# Side-chain preferences of a nanobody against a Sphingopyxis EexN family lipoprotein

The binding site on this EexN family lipoprotein from Sphingopyxis posed a problem of mixed chemistry. Its helices interspersed acidic and basic side chains with small polar residues and a few hydrophobic ones, so a binder had to cover nonpolar surface while accommodating charges of both signs. All complexes described here were computer models, and the binding outcomes were predicted from them rather than measured.

Target sequence: MTLAIAVTLAACGRSEPRSLQYFESHLEEARDIVAACEDDTHRGDECQNASIAVETAEAREKFKRFRGK

Starting nanobody (VHH) sequence: QVQLQESGGGLVQPGGSLRLSCSASGSLSNIFLVGWYRQALGKQRELVANIFINGVTDYIDSVKGRFTISRDNAKNMVYLQMNSLKPEDTAVYFCNARGLRLNPELRGKEYWGQGTQVTVSS

Folding the sequences together gives this model.
Amino acid sequence: MTLAIAVTLAACGRSEPRSLQYFESHLEEARDIVAACEDDTHRGDECQNASIAVETAEAREKFKRFRGK
Amino acid sequence: QVQLQESGGGLVQPGGSLRLSCSASGSLSNIFLVGWYRQALGKQRELVANIFINGVTDYIDSVKGRFTISRDNAKNMVYLQMNSLKPEDTAVYFCNARGLRLNPELRGKEYWGQGTQVTVSS
């Protein structure tokens, strides 16, 4: 079962966009994707997902510094 | 392109409640971050609460547990439920919306409403 599933995924060659949840837990990768989207070398749903993850983290970090004052 | 309108302000006694509404003329589903700010007479405008497109929320310590921000993208509405109001909550409350930098239509643009007065006085 597992081997057949793995072979099917490889045989299709298709992958779904990495999710918002994925990028929220992989911020370094999300930042790389955002940079590629800014340069038009990457496109599709990953651009929005990675952008949400990165901009949320940035905004929350600014909020934390504001609260510390 | 996006216009915000606040409502729900008014005069209320200490301990009372108010629900502020922010309606948007454009689609909130494209709006990354919505926040409520307030400005008391003679003071700087301060963030009170915000809500991200993914549902994450933040509150300043002085309102945590008393205020709740929520959004309803289908109705293009953002709300601030304010409970246990205190005189120090007296201010003009503003709705603020910002788009993602990568959104081609919004490009990170920021929009402000005109404000609604909240007065907490005995």
């Amino acid at each position: 079962m597992t081997l057949a599933i793995a072979v099917t995924l490889a045989a299709c060659g298709r992958s779904e966009p990495r999710s918002l949840q994925y990028f929220e837990s992989h911020l370094e990768e999300a930042r790389d994707i955002v940079a590629a989207c800014e340069d038009d070398t990457h496109r599709g749903d990953e651009c929005q997902n990675a952008s949400i993850a990165v901009e949320t983290a940035e905004a929350r970090e600014k909020f934390k510094r504001f609260r510390g004052k | 392109q996006v216009q915000l309108q606040e409502s729900g302000g008014g005069l209320v006694q200490p301990g009372g409640s108010l629900r502020l509404s922010c309606s948007a003329s454009g689609s909130l589903s494209n709006i990354f971050l919505v926040g409520w700010y307030r400005q008391a007479l003679g003071k700087q405008r301060e963030l009170v609460a915000n809500i991200f497109i993914n549902g994450v929320t933040d509150y300043i310590d002085s309102v945590k547990g008393r205020f709740t921000i929520s959004r309803d993208n289908a109705k293009n509405m953002v709300y601030l439920q304010m409970n246990s109001l205190k005189p120090e909550d007296t201010a003009v409350y503003f709705c603020n919306a910002r788009g993602l930098r990568l959104n081609p239509e919004l490009r990170g643009k920021e929009y402000w409403g005109q404000g609604t007065q909240v007065t907490v006085s005995s």

Residues were numbered sequentially along each chain, without an antibody numbering scheme. In the starting model, the binder's CDR1 and CDR3 loops lay around target Ile52 and Glu55, while CDR2 and the nearby framework reached target Arg60, Phe63 and Arg67. Each candidate carried one script-selected mutation and was compared with the working design, the best sequence up to that point.

## CDR2 over the target helix

The first candidate carried Phe52Tyr, at a CDR2 position where the phenyl ring rested against target Thr56, Ala59 and Arg60. Once this mutation was introduced, the nanobody became a tighter binder in the prediction, and the candidate was adopted as the working design. Tyrosine kept the same neighbors. Elsewhere, binder Phe32 reached target Ala59 and binder Asn50 reached target Phe63, while binder Arg98 lost its salt bridge to target Glu55. The hydroxyl made no evident hydrogen bond, so the gain may have come from a subtle reseating of the interface.

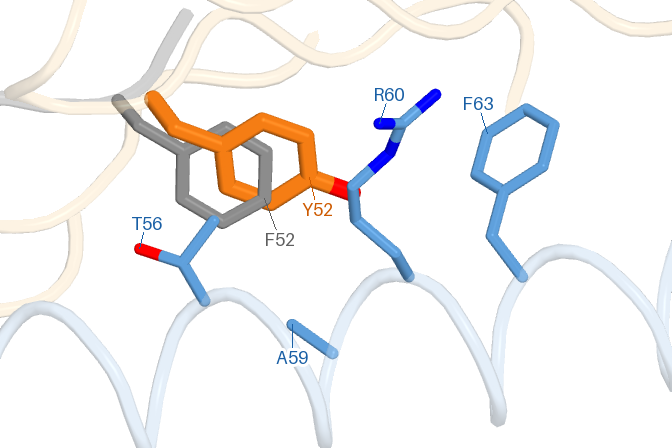
Phe52Tyr beside target Thr56, Ala59, Arg60 and Phe63, with the old side chain in gray, the new one in orange and target residues in blue. Only one of the repeated predictions is pictured each time, with dashes for its possible hydrogen bonds; the discussion ignores those that don't recur across predictions.

Tyr52Val exchanged the ring covering target Thr56, Ala59 and Arg60 for a short, branched side chain. In our computational screen, the mutation was predicted to weaken binding, and tyrosine was retained. Valine only grazed target Thr56. Among several surrounding shifts, the Arg98 salt bridge returned, but binder Asn54 lost its hydrogen bond to target Glu24 and binder Ile53 left target Ile52. Valine was probably too short to span the surface that the ring had covered.

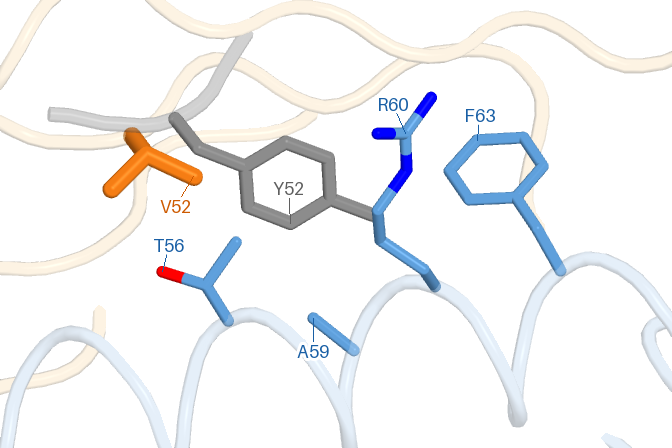
Tyr52Val with target Thr56, Ala59, Arg60 and Phe63.

## The CDR3 contact with target Ile52 and the CDR2 strand

Leu100Tyr altered a CDR3 residue that lay against target Ser51, Ile52 and Glu55. The predicted consequence was weakened binding, and the candidate was set aside. Tyrosine kept target Ser51 and Ile52 but traded Glu55 for Gln48. Binder Asn54 drew closer against target Glu24, and binder Phe32 lost target Ala59. A broad, rigid ring may have been hard to fit here without disturbing neighboring loops.

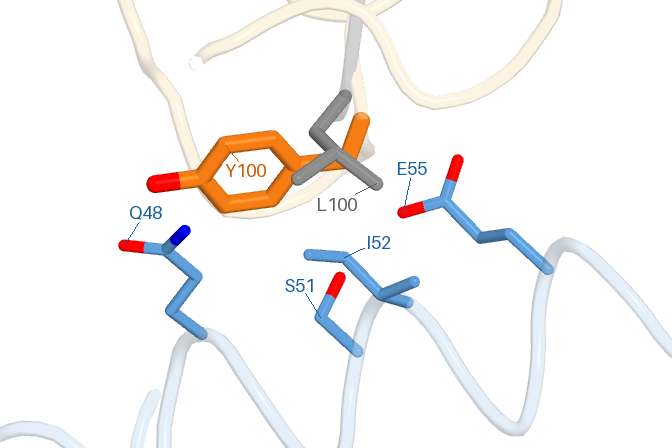
Leu100Tyr with target Gln48, Ser51, Ile52 and Glu55.

Asp58Asn neutralized a binder residue that formed a salt bridge with target Arg60 and also touched target Phe63. This mutation greatly weakened predicted affinity and was not kept. The modeling could not place the binder reliably, so no new contacts could be assigned. Because asparagine is nearly the same size as aspartate, loss of the charge opposite target Arg60 was the likeliest cause.

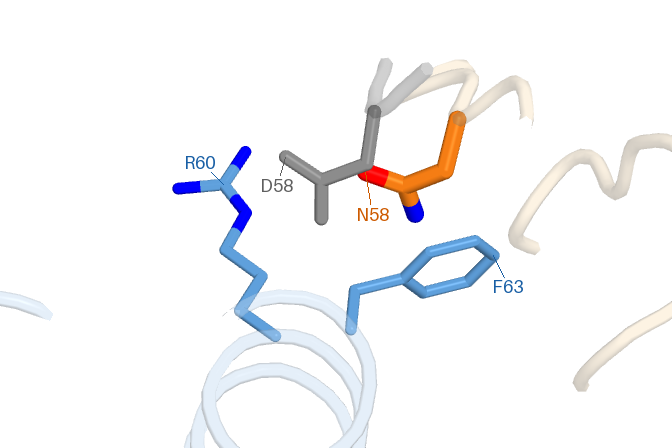
Asp58Asn with target Arg60 and Phe63.

Leu100Ala trimmed the binder side chain that met target Ser51, Ile52 and Glu55 down to a methyl group. As a variant of the working design, it was predicted to be about equally effective, and leucine stayed. Alanine made only marginal contact with those residues. Nearby, binder Phe32 moved from target Ala59 to Ile52, binder Ile53 left target Ile52, and binder Asn54 and Leu102 gained packing with target Glu24 and Val34, respectively. Either the leucine contributed little or these adjustments compensated for its removal.

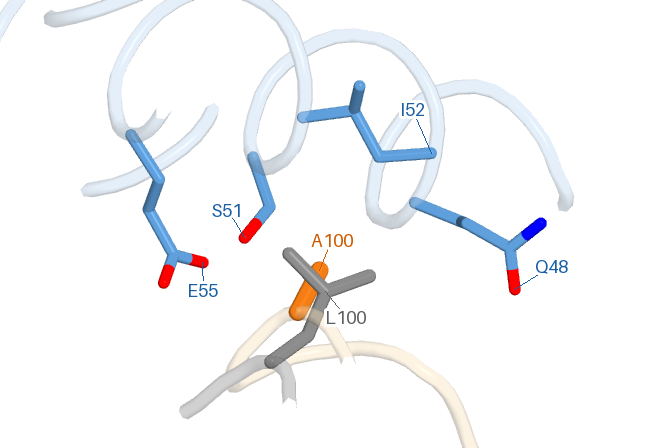
Leu100Ala with target Gln48, Ser51, Ile52 and Glu55.

Thr57Val replaced a hydroxyl with a methyl group at a CDR2 residue that only brushed target Arg60. After the mutation, the binder showed approximate parity in computed affinity with the working design, which remained unchanged. Valine was just as distant from the arginine, suggesting that the polarity of this side chain mattered little to the interface.

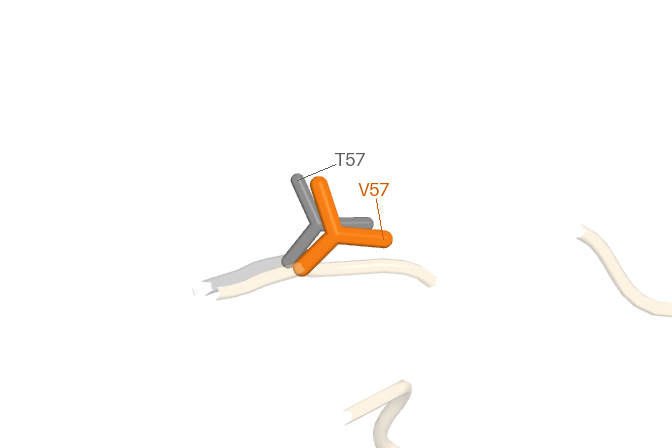
Thr57Val, with no target residue near enough to be drawn.

## CDR1 and the CDR3 loop

Phe32Leu removed a CDR1 ring that contacted target Glu55, Thr56 and Ala59. Once leucine was introduced, the nanobody became a tighter binder in the model, and this candidate, which also carried Tyr52, became the working design. Leucine retained only the contact with target Glu55, so the contacts did not explain the gain. One possibility was that a smaller, more flexible hydrophobic group fitted more easily between the loop and the helix.

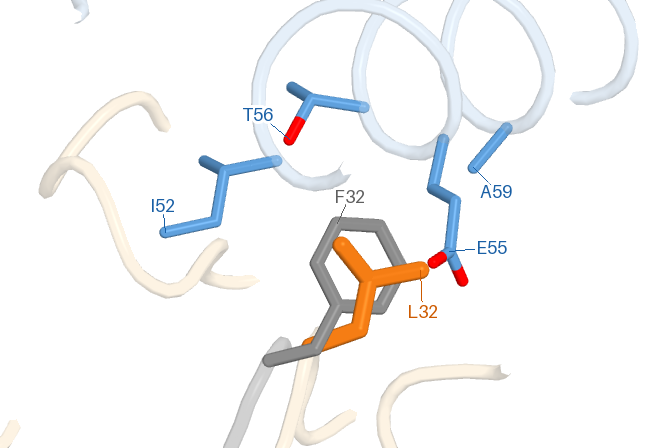
Phe32Leu with target Ile52, Glu55, Thr56 and Ala59.

Leu102Ile moved the branch point of a CDR3 side chain that now sat against target Glu38, Cys47 and Ser51. Our screen predicted that binding would be essentially unchanged, and the mutation was not adopted. Isoleucine maintained contact with target Ser51 alone, which implied that the contacts with Glu38 and Cys47 added little.

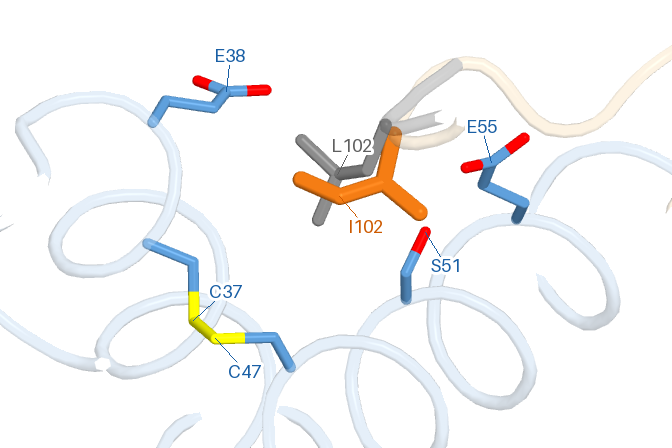
Leu102Ile with target Cys37, Glu38, Cys47, Ser51 and Glu55.

Pro104Arg changed a CDR3 residue that had no persistent contact with the target. The expected consequence was preserved binding, and proline was left in place. Arginine likewise found no stable partner. The position was probably too far from the target's acidic residues for an added positive charge to help.

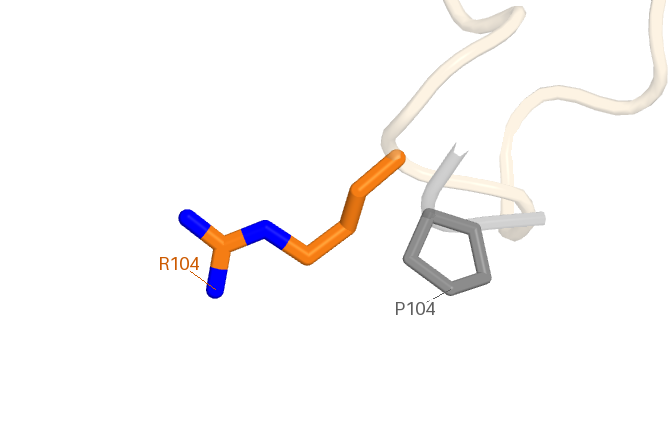
Pro104Arg, with no target residue within drawing range.

## The surroundings of target Arg60 and Ile52

Val56Ala shortened a CDR2 side chain that leaned on target Arg60. This mutation left predicted affinity about as it was and was not carried forward. Alanine still touched the arginine, and the backbone of binder Thr57 gained a hydrogen bond to it. A methyl group appeared sufficient here, although the new bond may have offset some lost packing.

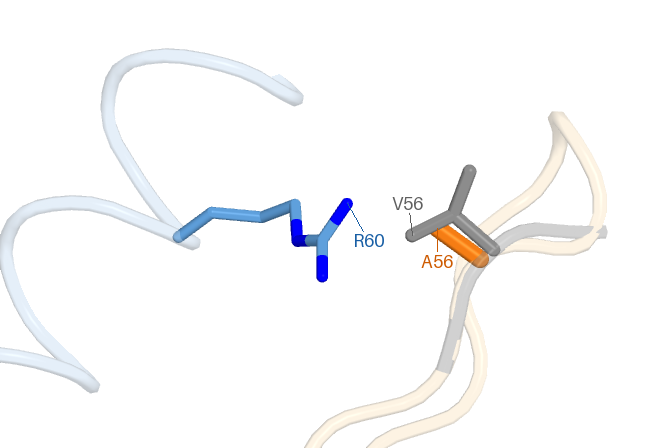
Val56Ala with target Arg60.

Leu100Arg introduced a charge where the binder's leucine, in the current working design, contacted only target Ile52. This variant was modeled as a roughly equally effective binder, so the working design stood. Arginine preserved the contact with target Ile52 and added a hydrogen bond to target Gln48, without evident benefit. Taken with the alanine and tyrosine results, this suggested a permissive position that accepted small or flexible side chains more readily than an aromatic ring.

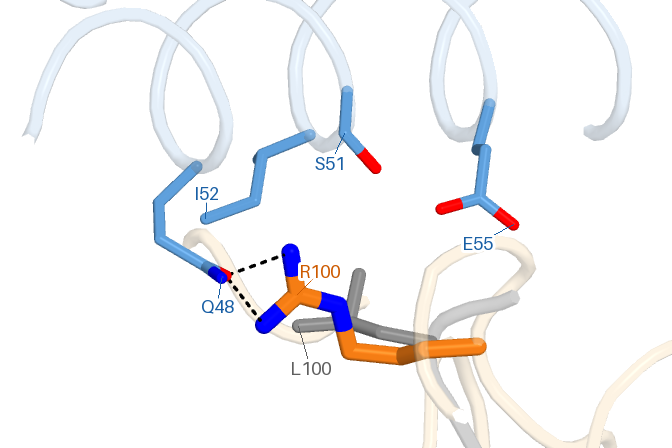
Leu100Arg with target Gln48, Ser51, Ile52 and Glu55.

## The face from target Thr56 to Arg67

Tyr52Gln put a flexible amide in place of the binder's ring, which at this stage lay against target Thr56 and Arg60. After the mutation, the binder showed a large loss in predicted affinity, and the candidate was dropped. Glutamine touched only target Thr56, which binder Asn54 also reached. Binder Asn50 and Ile60 lost target Phe63, and binder Asp61 no longer packed against target Arg67. The ring therefore seemed both to cover target Arg60 and to help seat the adjoining binder surface.

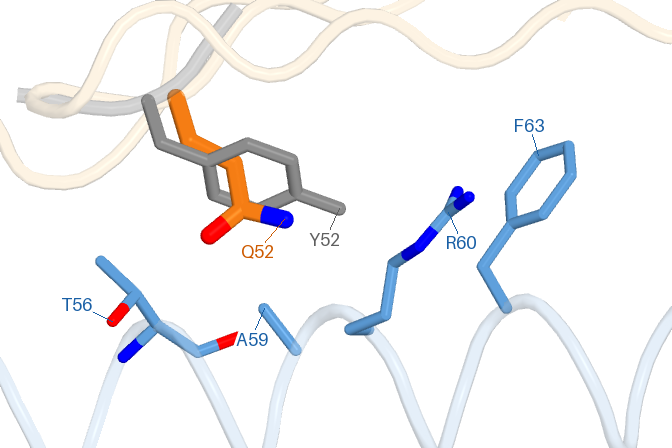
Tyr52Gln with target Thr56, Ala59, Arg60 and Phe63.

Tyr59Gln made the same exchange at a binder position that only skirted target Phe63 and Arg67. With glutamine introduced, the nanobody was predicted to be neither appreciably tighter nor weaker, and tyrosine was kept. Glutamine remained loosely near target Phe63. Binder Lys64 also moved away from the like-charged target Arg67, to no apparent advantage. This ring was probably too peripheral to matter much.

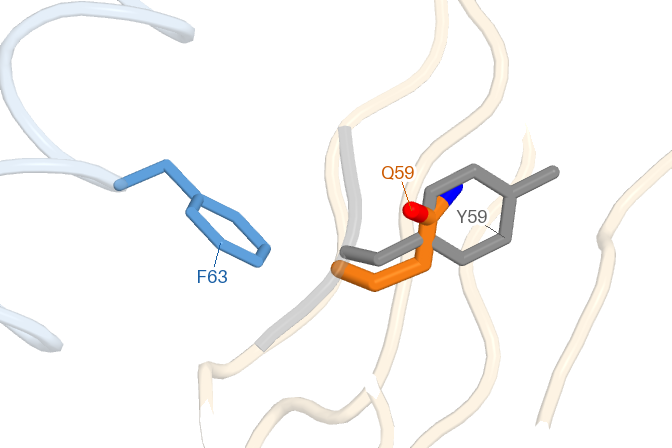
Tyr59Gln with target Phe63.

Asp58Asn was then examined in the background containing Leu32, where the binder's aspartate still paired with target Arg60 and touched Phe63. In our screen, it was predicted to weaken binding sharply and was rejected. Again, no dependable bound arrangement emerged. The agreement between backgrounds supported the inference that the interface relied on this carboxylate.

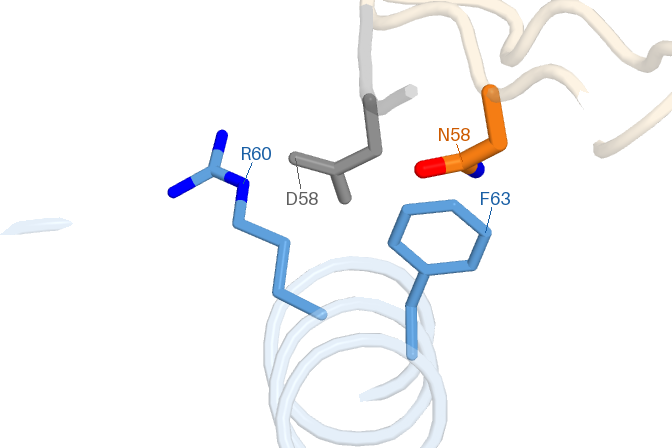
Asp58Asn in the Leu32 background, with target Arg60 and Phe63.

## Target Glu55, Glu58 and the adjacent helical turn

Arg101Lys altered a CDR3 residue that formed salt bridges with target Glu55 and Glu58, and that also engaged Glu55 through packing and a backbone hydrogen bond. The computed consequence was largely preserved binding, and arginine was retained. Lysine kept all of these interactions except the salt bridge to Glu55. Either long, cationic side chain appeared adequate for this acidic patch.

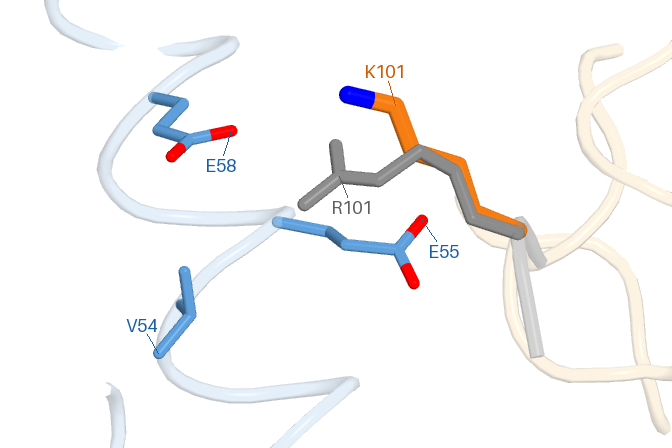
Arg101Lys with target Val54, Glu55 and Glu58.

Tyr52Trp enlarged the binder's ring over target Thr56 and Arg60. This mutation markedly weakened predicted affinity and was not adopted. Tryptophan held both contacts and added target Ala59, but binder Asn50 lost target Phe63 and binder Asp61 lost its packing against target Arg67. The larger indole may have propped the neighboring surface away from the helix. Across the variants at this position, a single six-membered ring seemed to fit best.

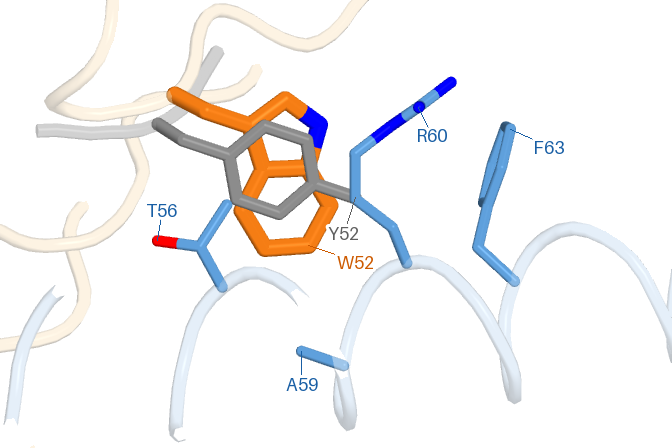
Tyr52Trp with target Thr56, Ala59, Arg60 and Phe63.

## The resulting interface

The best design overall combined Phe32Leu and Phe52Tyr. It was predicted to bind far better than the starting nanobody, although confidence in its modeled interface was only moderate.

Final sequence: QVQLQESGGGLVQPGGSLRLSCSASGSLSNILLVGWYRQALGKQRELVANIYINGVTDYIDSVKGRFTISRDNAKNMVYLQMNSLKPEDTAVYFCNARGLRLNPELRGKEYWGQGTQVTVSS

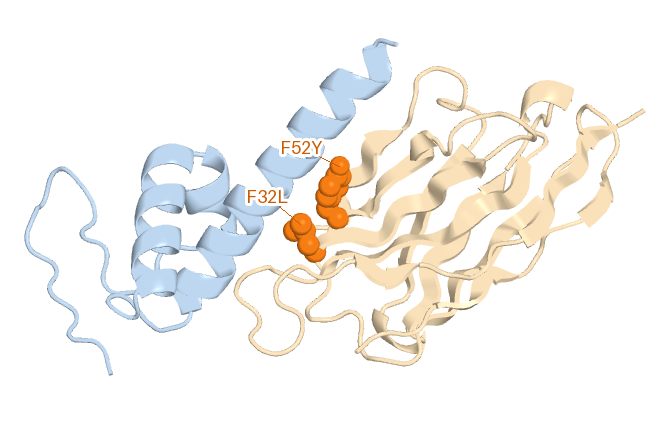
The final complex, with the target in pale blue, the binder in pale orange and the side chains that differ from the start as orange spheres.

The predictions favored a binder anchored through CDR2, with tyrosine at position 52 over target Thr56 and Arg60, and aspartate at position 58 paired with Arg60. In CDR1, leucine was preferred to phenylalanine at position 32, beside target Glu55. Either arginine or lysine served at binder position 101, facing target Glu55 and Glu58, though no uncharged residue was tried there. Binder Leu47, Asn50 and Ile60 against target Phe63, Asn54 bonded to target Glu24, and Asp61 paired with target Arg67 also supported the modeled interface but were not varied.

Binder positions 56, 57, 59, 102 and 104 tolerated the substitutions examined, and position 100 accepted alanine or arginine. The predictions argued against neutralizing binder Asp58, replacing Tyr52 with a nonaromatic residue or a larger ring, and placing tyrosine at position 100. Additional contacts did not by themselves improve predicted binding, which appeared to depend more on the right ring size and charge around target Arg60.